Redesigning an antibody interface against HigA

A glutamate in a long, acidic loop of the bacterial killer suppression protein HigA sits between the two chains of this antibody Fv, touching both VH and VL.

Target sequence: MYIGYKNSKLKKICKDLKSATKVLPQNIKSDRLFVRMRDLAGFDTMADIPADPPFRLHRWLGKRQSQWTIDIQGLYRIHFVPTGEFDSDENGNPILATVSEIIIVDIGDFHDW

Starting design: VH: QVQLVQSGAEVKKPGSSVKVSCKASGGNVSDFILSWVRQAPGQGLEWMGWIYPEYDITNYAQKFQGRVIITADESSNTAYMELNSLKSEDTAVYYCAKRVRPVRLPSGEIKGYNRYIWGQGTMVTVSS VL: DIVLTQTPLSLPVSLGDQASISCRSSQSLLGSNGNRYLHWYLQKPGQSPKLLIYKVSNRDSGVPDRFSGSGSGTDFTLKISRVEAEDLGVYFCSQIGLLYRSTFGAGTKLELK

Computed backbone of the complex, before any changes:
Amino acid sequence: MYIGYKNSKLKKICKDLKSATKVLPQNIKSDRLFVRMRDLAGFDTMADIPADPPFRLHRWLGKRQSQWTIDIQGLYRIHFVPTGEFDSDENGNPILATVSEIIIVDIGDFHDW
Amino acid sequence: QVQLVQSGAEVKKPGSSVKVSCKASGGNVSDFILSWVRQAPGQGLEWMGWIYPEYDITNYAQKFQGRVIITADESSNTAYMELNSLKSEDTAVYYCAKRVRPVRLPSGEIKGYNRYIWGQGTMVTVSS
Amino acid sequence: DIVLTQTPLSLPVSLGDQASISCRSSQSLLGSNGNRYLHWYLQKPGQSPKLLIYKVSNRDSGVPDRFSGSGSGTDFTLKISRVEAEDLGVYFCSQIGLLYRSTFGAGTKLELK
């Protein structure tokens, strides 16, 4: 899968150890983030991302469109949205087997939601 | 059904800026990716960039990086494209466009495949 | 960004002729999901572009069967088996790349001799 980033700050967090260390707590290893990012890039489509641990892919209902989340460690997650060419079902949900491009929109602790 | 209505034609001098508006109706501008494309007289189409307002994401073509600013205002249901430091070669018709994604039915039939809904276009003329 | 090169830039024809338009991309358009996101549009004078062919070879709804698309990898072709007066105009190939970064070919003007 191709991975884009909402902004350059998120791109640095996902690719640079010092940047990741500033965002994640010390008890959450930044290499766990990099393993998730490598694995995410290695899937062909969103349908290949496991719904089971350690990824636990699921939808997070946003204001008008859902974000998608996977776990890093503990309460820390990666939020992303499908992009590029893909098909939807009649209810407007993405058909995950047709989604080969995503944009990372947030990283952090989302339990306060 | 979304409709896109753009602001009127403009005549600008070199070095100035233009801000073209694109008002949506029949849908919310925050709910979709809105693209900006231009066409110089007698020439092909040129993608400038897009905005995805729900997530506050923009993406610009390399040629326009640093000169183009694409924004959206949910309260007025309007997107904007601002092009700075205008040159005569920026004379073109500027379009906003909304992408329509295909819907795959349970039957396997696909409806509404990968179309754009286009605004009517805005002529911007850059002359001294 | 991906460059699309169309040939010819001008194609004079007589009504009833077969027409063939080529589009070459600077990189493969094969997506990780096996899809090829190369599309063909027709723009008539004073009109916005209208979709003809999507994903290389699929006709849009209402497009006559005299239009066909083919190709693989970097080389793509639009054919018109019998040109009619309503087919005159400018034909563009287009690709929607990673993160919706679109590019267009320069266009091929189909015109009467």
């Amino acid at each position: 899968m191709y991975i884009g980033y909402k902004n350059s700050k998120l791109k640095k967090i996902c690719k640079d150890l010092k940047s990741a260390t500033k965002v994640l707590p010390q008890n959450i290893k930044s290499d766990r983030l990099f393993v998730r990012m490598r694995d995410l890039a290695g899937f062909d489509t969103m349908a290949d991302i496991p719904a089971d641990p350690p990824f636990r892919l699921h939808r997070w209902l946003g204001k008008r469109q859902s974000q998608w989340t996977i776990d890093i460690q503990g309460l820390y997650r990666i939020h992303f949205v499908p992009t590029g060419e893909f098909d939807s079902d009649e209810n407007g949900n993405p058909i995950l087997a047709t989604v080969s491009e995503i944009i990372i929109v947030d990283i952090g602790d989302f339990h306060d939601w | 059904q979304v409709q896109l209505v753009q602001s009127g034609a403009e005549v600008k001098k070199p070095g100035s800026s233009v801000k073209v508006s694109c008002k949506a109706s029949g849908g919310n501008v925050s709910d979709f990716i809105l693209s900006w494309v231009r066409q110089a007289p007698g020439q092909g189409l040129e993608w400038m960039g897009w905005i995805y307002p729900e997530y506050d994401i923009t993406n610009y073509a390399q040629k326009f990086q640093g000169r183009v600013i694409i924004t959206a205002d949910e309260s007025s249901n309007t997107a904007y494209m601002e092009l700075n430091s205008l040159k005569s070669e920026d004379t073109a018709v500027y379009y906003c466009a909304k992408r329509v994604r295909p819907v795959r039915l349970p039957s396997g039939e696909i409806k509404g495949y990968n179309r754009y809904i286009w605004g009517q276009g805005t002529m911007v003329t850059v002359s001294s | 960004d991906i460059v699309l090169t169309q040939t010819p830039l001008s194609l004079p024809v007589s009504l009833g002729d077969q027409a063939s338009i080529s589009c070459r991309s600077s990189q493969s358009l094969l997506g990780s999901n096996g899809n090829r996101y190369l599309h063909w549009y027709l723009q008539k004078p004073g009109q916005s572009p209208k979709l003809l062919i999507y994903k290389v070879s699929n006709r849009d709804s209402g497009v006559p069967d005299r239009f066909s698309g083919s190709g693989s990898g970097t080389d793509f072709t639009l054919k018109i088996s019998r040109v009619e007066a309503e087919d005159l105009g400018v034909y563009f190939c287009s690709q929607i790349g990673l993160l919706y970064r679109s590019t267009f070919g320069a266009g091929t003007k189909l015109e009467l001799k």

Nothing here is measured: the structures are predicted, and each outcome reflects how the model rates that variant's interface. Numbering is sequential along each chain, and residues without a VH or VL label are HigA's.

The first variant is VH R101->Q in CDR-H3, where the arginine hydrogen-bonds to the G84 backbone and rests against F86. Predicted affinity is higher, so this becomes the parent sequence. The glutamine stays against F86 and bonds to that residue's backbone instead, suggesting that a shorter, neutral side chain fits this spot well.

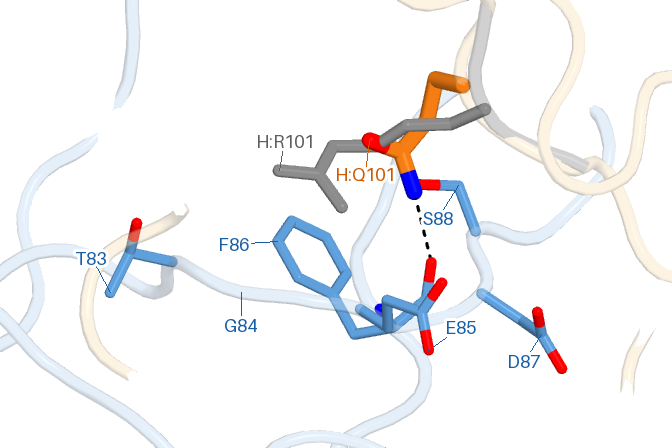
VH R101->Q beside G84, E85 and F86, with the old side chain gray, the new one orange and target residues blue. The close-ups each come from a single predicted structure, whose polar contacts are dashed; the description keeps to bonds found in a majority of the models.

Next, VH I33->G is paired with VH Y113->E. The isoleucine has no steady target contact, and the tyrosine only grazes E85, the glutamate between the chains. This variant scores far below the parent sequence, and the model cannot place it confidently. Glycine may loosen CDR-H1, or the new acid may repel E85.

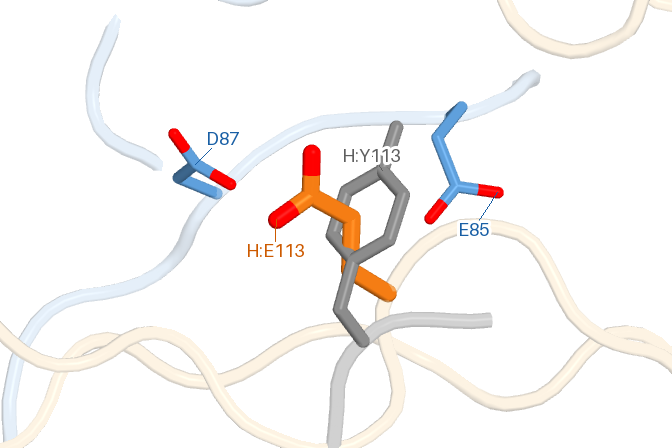
VH Y113->E near E85 and D87.

VH Y55->F alters a CDR-H2 ring that lies against Q67, V81 and V105 while its backbone bonds to K6. Predicted affinity is about the same, and the parent sequence stays. Phenylalanine keeps all these contacts, so the hydroxyl appears dispensable.

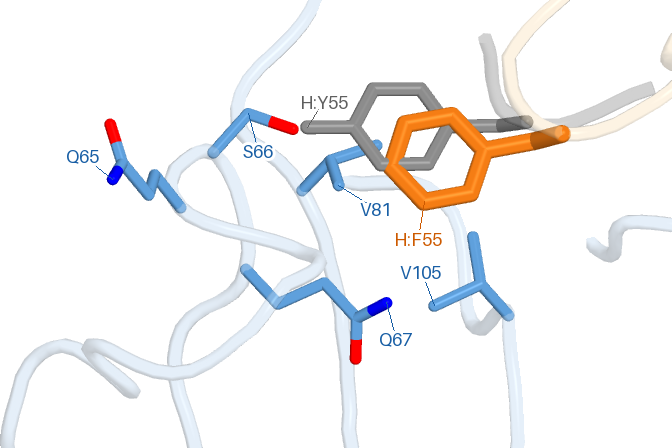
VH Y55->F among Q65, Q67, V81 and V105.

In CDR-H3, VH P102->K and VH V103->Q replace a proline that pairs backbone to backbone with S88 and a valine that leans on E90. The variant is predicted to bind far worse, and no reliable complex emerges. Proline and valine both restrict backbone motion, so losing them together may unsettle the loop.

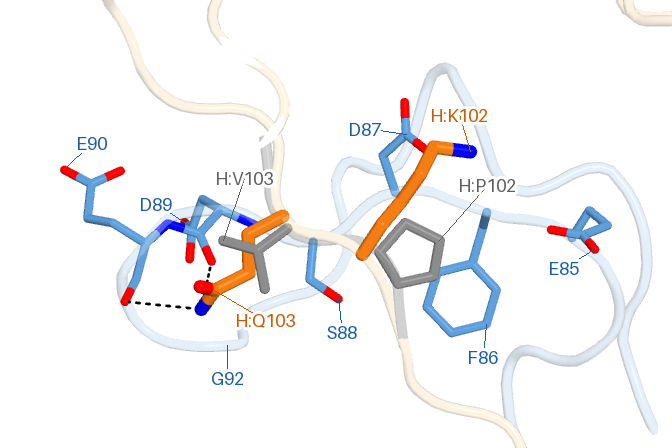
VH P102->K and VH V103->Q along the target loop around D87, S88 and E90.

VH L105->A shortens a side chain resting on E90, while VL G97->T changes a residue that brushes E101. The pair scores level with the parent sequence and is not kept. Both new residues make only glancing contact. Elsewhere, CDR-L1 gains contacts with D44 and S100 while some packing on I103 and E101 disappears, perhaps an even trade.

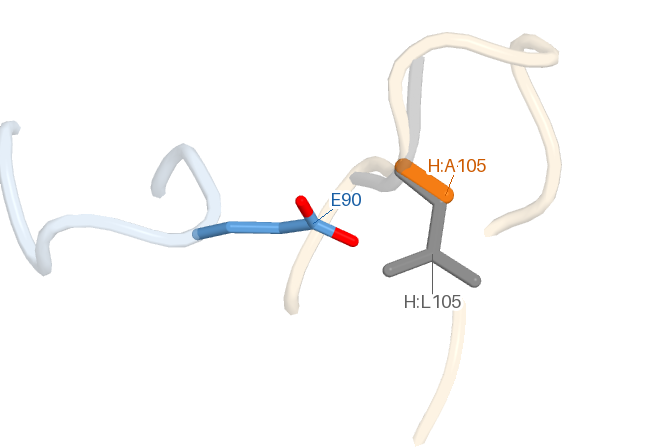
VH L105->A next to E90.

VL G31->R comes with VL L98->H. The CDR-L1 glycine has no stable partner, and the CDR-L3 leucine sits against Y2 and E101. This variant is predicted to bind more tightly, and both replacements join the parent sequence. The arginine forms a salt bridge with E101, and the histidine keeps the old packing while hydrogen-bonding to the same glutamate. Giving that carboxylate polar partners probably helps, though neither replacement is tested alone.

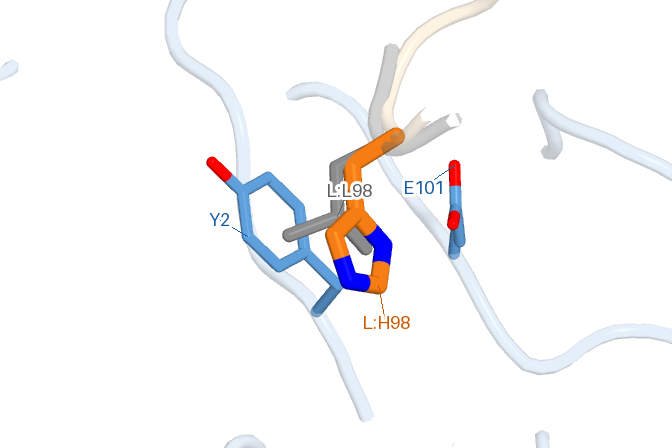
VL L98->H beside Y2 and E101.

The next pair is VH L105->M and VL L99->R. The VH leucine touches E90, while the VL leucine nestles against Y2, G4 and I103 and bonds to E101 through its backbone. Predicted affinity is far lower, with no dependable placement on HigA. Since VH L105 tolerated alanine, suspicion falls on the arginine, which would push a charge into a largely nonpolar patch.

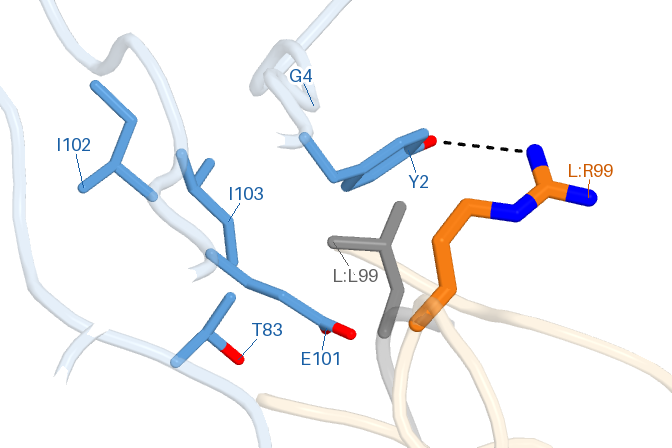
VL L99->R near Y2, G4, E101 and I103.

VH Y55->D revisits the ring against Q67, V81 and V105, which in this parent sequence also contacts Q65. By the model, the variant is much less likely to bind, and its position is uncertain. With phenylalanine tolerated, the likely requirement is a broad hydrophobic surface over the two valines, which a small, charged aspartate cannot supply.

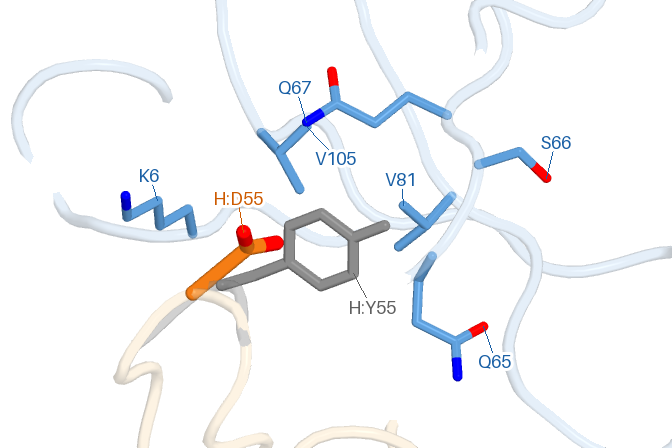
VH Y55->D laid onto the parent sequence's pose, near Q65, Q67, V81 and V105.

VH E54->T and VH R99->Y change a glutamate lying against R64 and Q65 and an arginine salt-bridged to E85. The result is predicted to bind more weakly and is dropped. The threonine loses steady contact, while the tyrosine touches and hydrogen-bonds to E85. Both replacements remove a charge opposite to a nearby target charge, which may outweigh the contacts gained elsewhere.

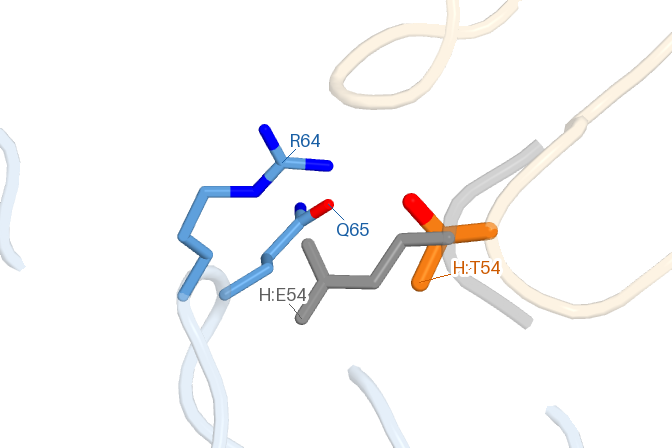
VH E54->T beside R64 and Q65.

VH S30->T and VH P106->S involve a serine that skims R64 and a proline resting on E90. Predicted binding is essentially unchanged, so neither is kept. The threonine hydrogen-bonds to R64, and the new serine's backbone to E90. Such bonds may do little more than replace bonds to water.

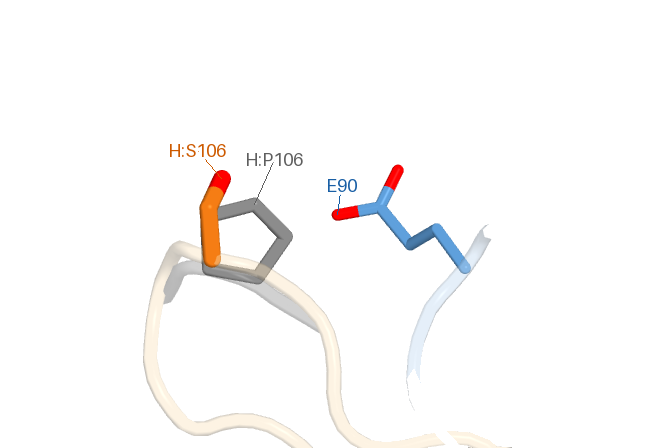
VH P106->S next to E90.

Two tyrosines change in VH Y52->Q and VL Y100->N. The first barely reaches Q65, and the second lies against G84 and bonds to its backbone. The variant scores above the parent sequence and takes its place. The glutamine hydrogen-bonds to Q65, while the asparagine stays against G84 without the old bond. The new Q65 bond or the reduced bulk could be responsible, but the pairing leaves that open.

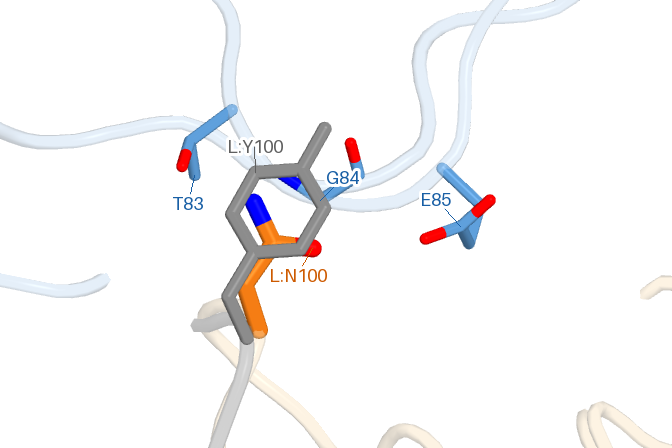
VL Y100->N beside T83, G84 and E85.

VH S30->V and VH Y113->L replace residues in faint contact, the serine with R64 and Q65 and the tyrosine with E85. Predicted affinity holds steady, and the parent sequence stays. The valine still brushes R64, the leucine has no lasting contact, and VH Q101 gains a bond to S88. Both replaced positions seem peripheral to the interface.

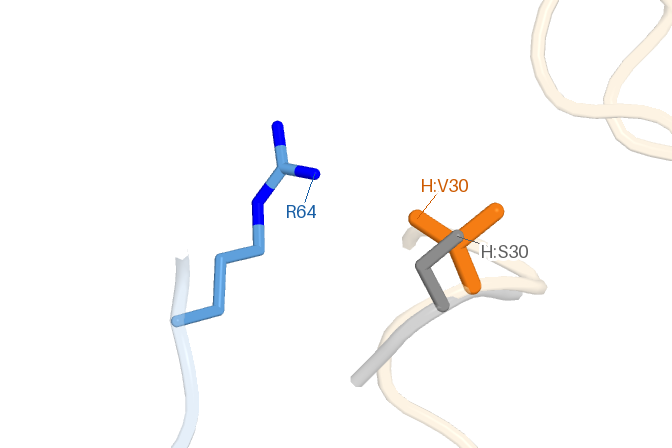
VH S30->V near R64.

VH N28->K accompanies VH R104->G. The asparagine grazes R64, whereas the arginine forms a salt bridge with D87, lies against I95 and pairs its backbone with that of S88. This variant is predicted to bind worse and is set aside. The lysine finds no steady partner, the glycine keeps only the backbone bond, and VH P106 slips off E90. Losing the arginine side chain is the likelier cause, though it is not isolated.

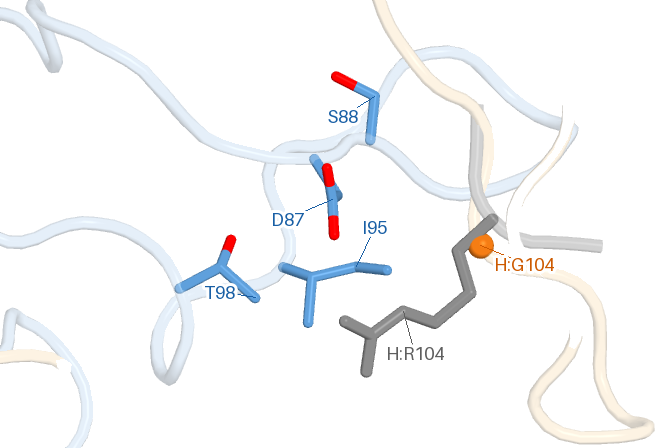
VH R104->G among D87, S88 and I95.

VH P102->F and VL H98->G replace the proline bonded to S88 and the histidine engaging Y2 and E101. The variant scores far below the parent sequence. Phenylalanine keeps the backbone bond and touches D87, but glycine hardly reaches either of the histidine's partners, and VH Q101 loses its bond to F86. An emptied CDR-L3 contact, a shifted CDR-H3 or both may be to blame.

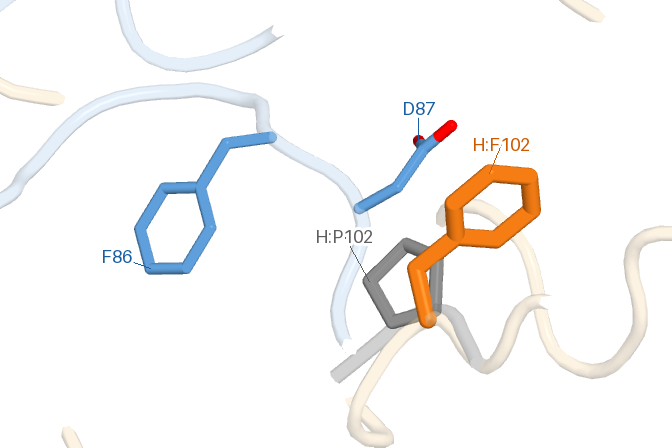
VH P102->F beside F86 and D87.

The best design overall carries VH Y52->Q, VH R101->Q, VL G31->R, VL L98->H and VL Y100->N. It is predicted to bind far better than the starting design, with a confidently modelled interface.

Final design: VH: QVQLVQSGAEVKKPGSSVKVSCKASGGNVSDFILSWVRQAPGQGLEWMGWIQPEYDITNYAQKFQGRVIITADESSNTAYMELNSLKSEDTAVYYCAKRVQPVRLPSGEIKGYNRYIWGQGTMVTVSS VL: DIVLTQTPLSLPVSLGDQASISCRSSQSLLRSNGNRYLHWYLQKPGQSPKLLIYKVSNRDSGVPDRFSGSGSGTDFTLKISRVEAEDLGVYFCSQIGHLNRSTFGAGTKLELK

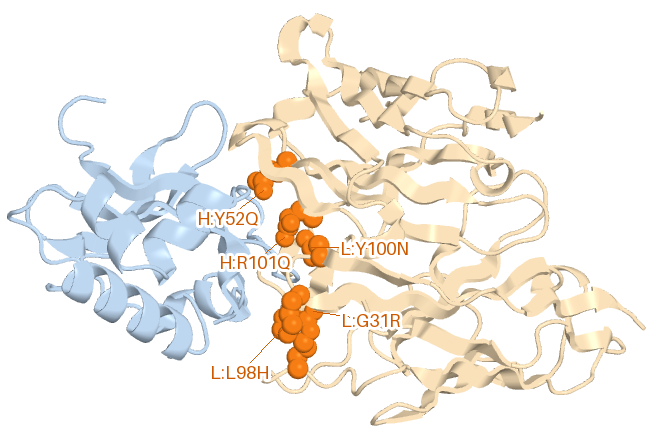
The whole final complex, with HigA pale blue, the Fv pale orange and side chains that differ from the start as orange spheres.

The predictions favor a binder that answers HigA's charges. That means arginines at VH 99, VH 104 and VL 31 facing E85, D87 and E101, and acids at VH 31, VH 54 and VH 74 around R64. They also favor an aromatic ring at VH 55 over V81 and V105, and leucine at VL 99 against Y2 and G4. Glutamine suits VH 101 beside F86. Glutamine at VH 52, histidine at VL 98 and asparagine at VL 100 look suitable too, though their support, like that for VL R31, comes from paired replacements.

The things to avoid appear to be charge on the nonpolar patches, glycine in place of well-engaged side chains, and disturbing CDR-H3 around VH P102, where it follows the S88 backbone. Extra hydrogen bonds at the rim bring little predicted gain.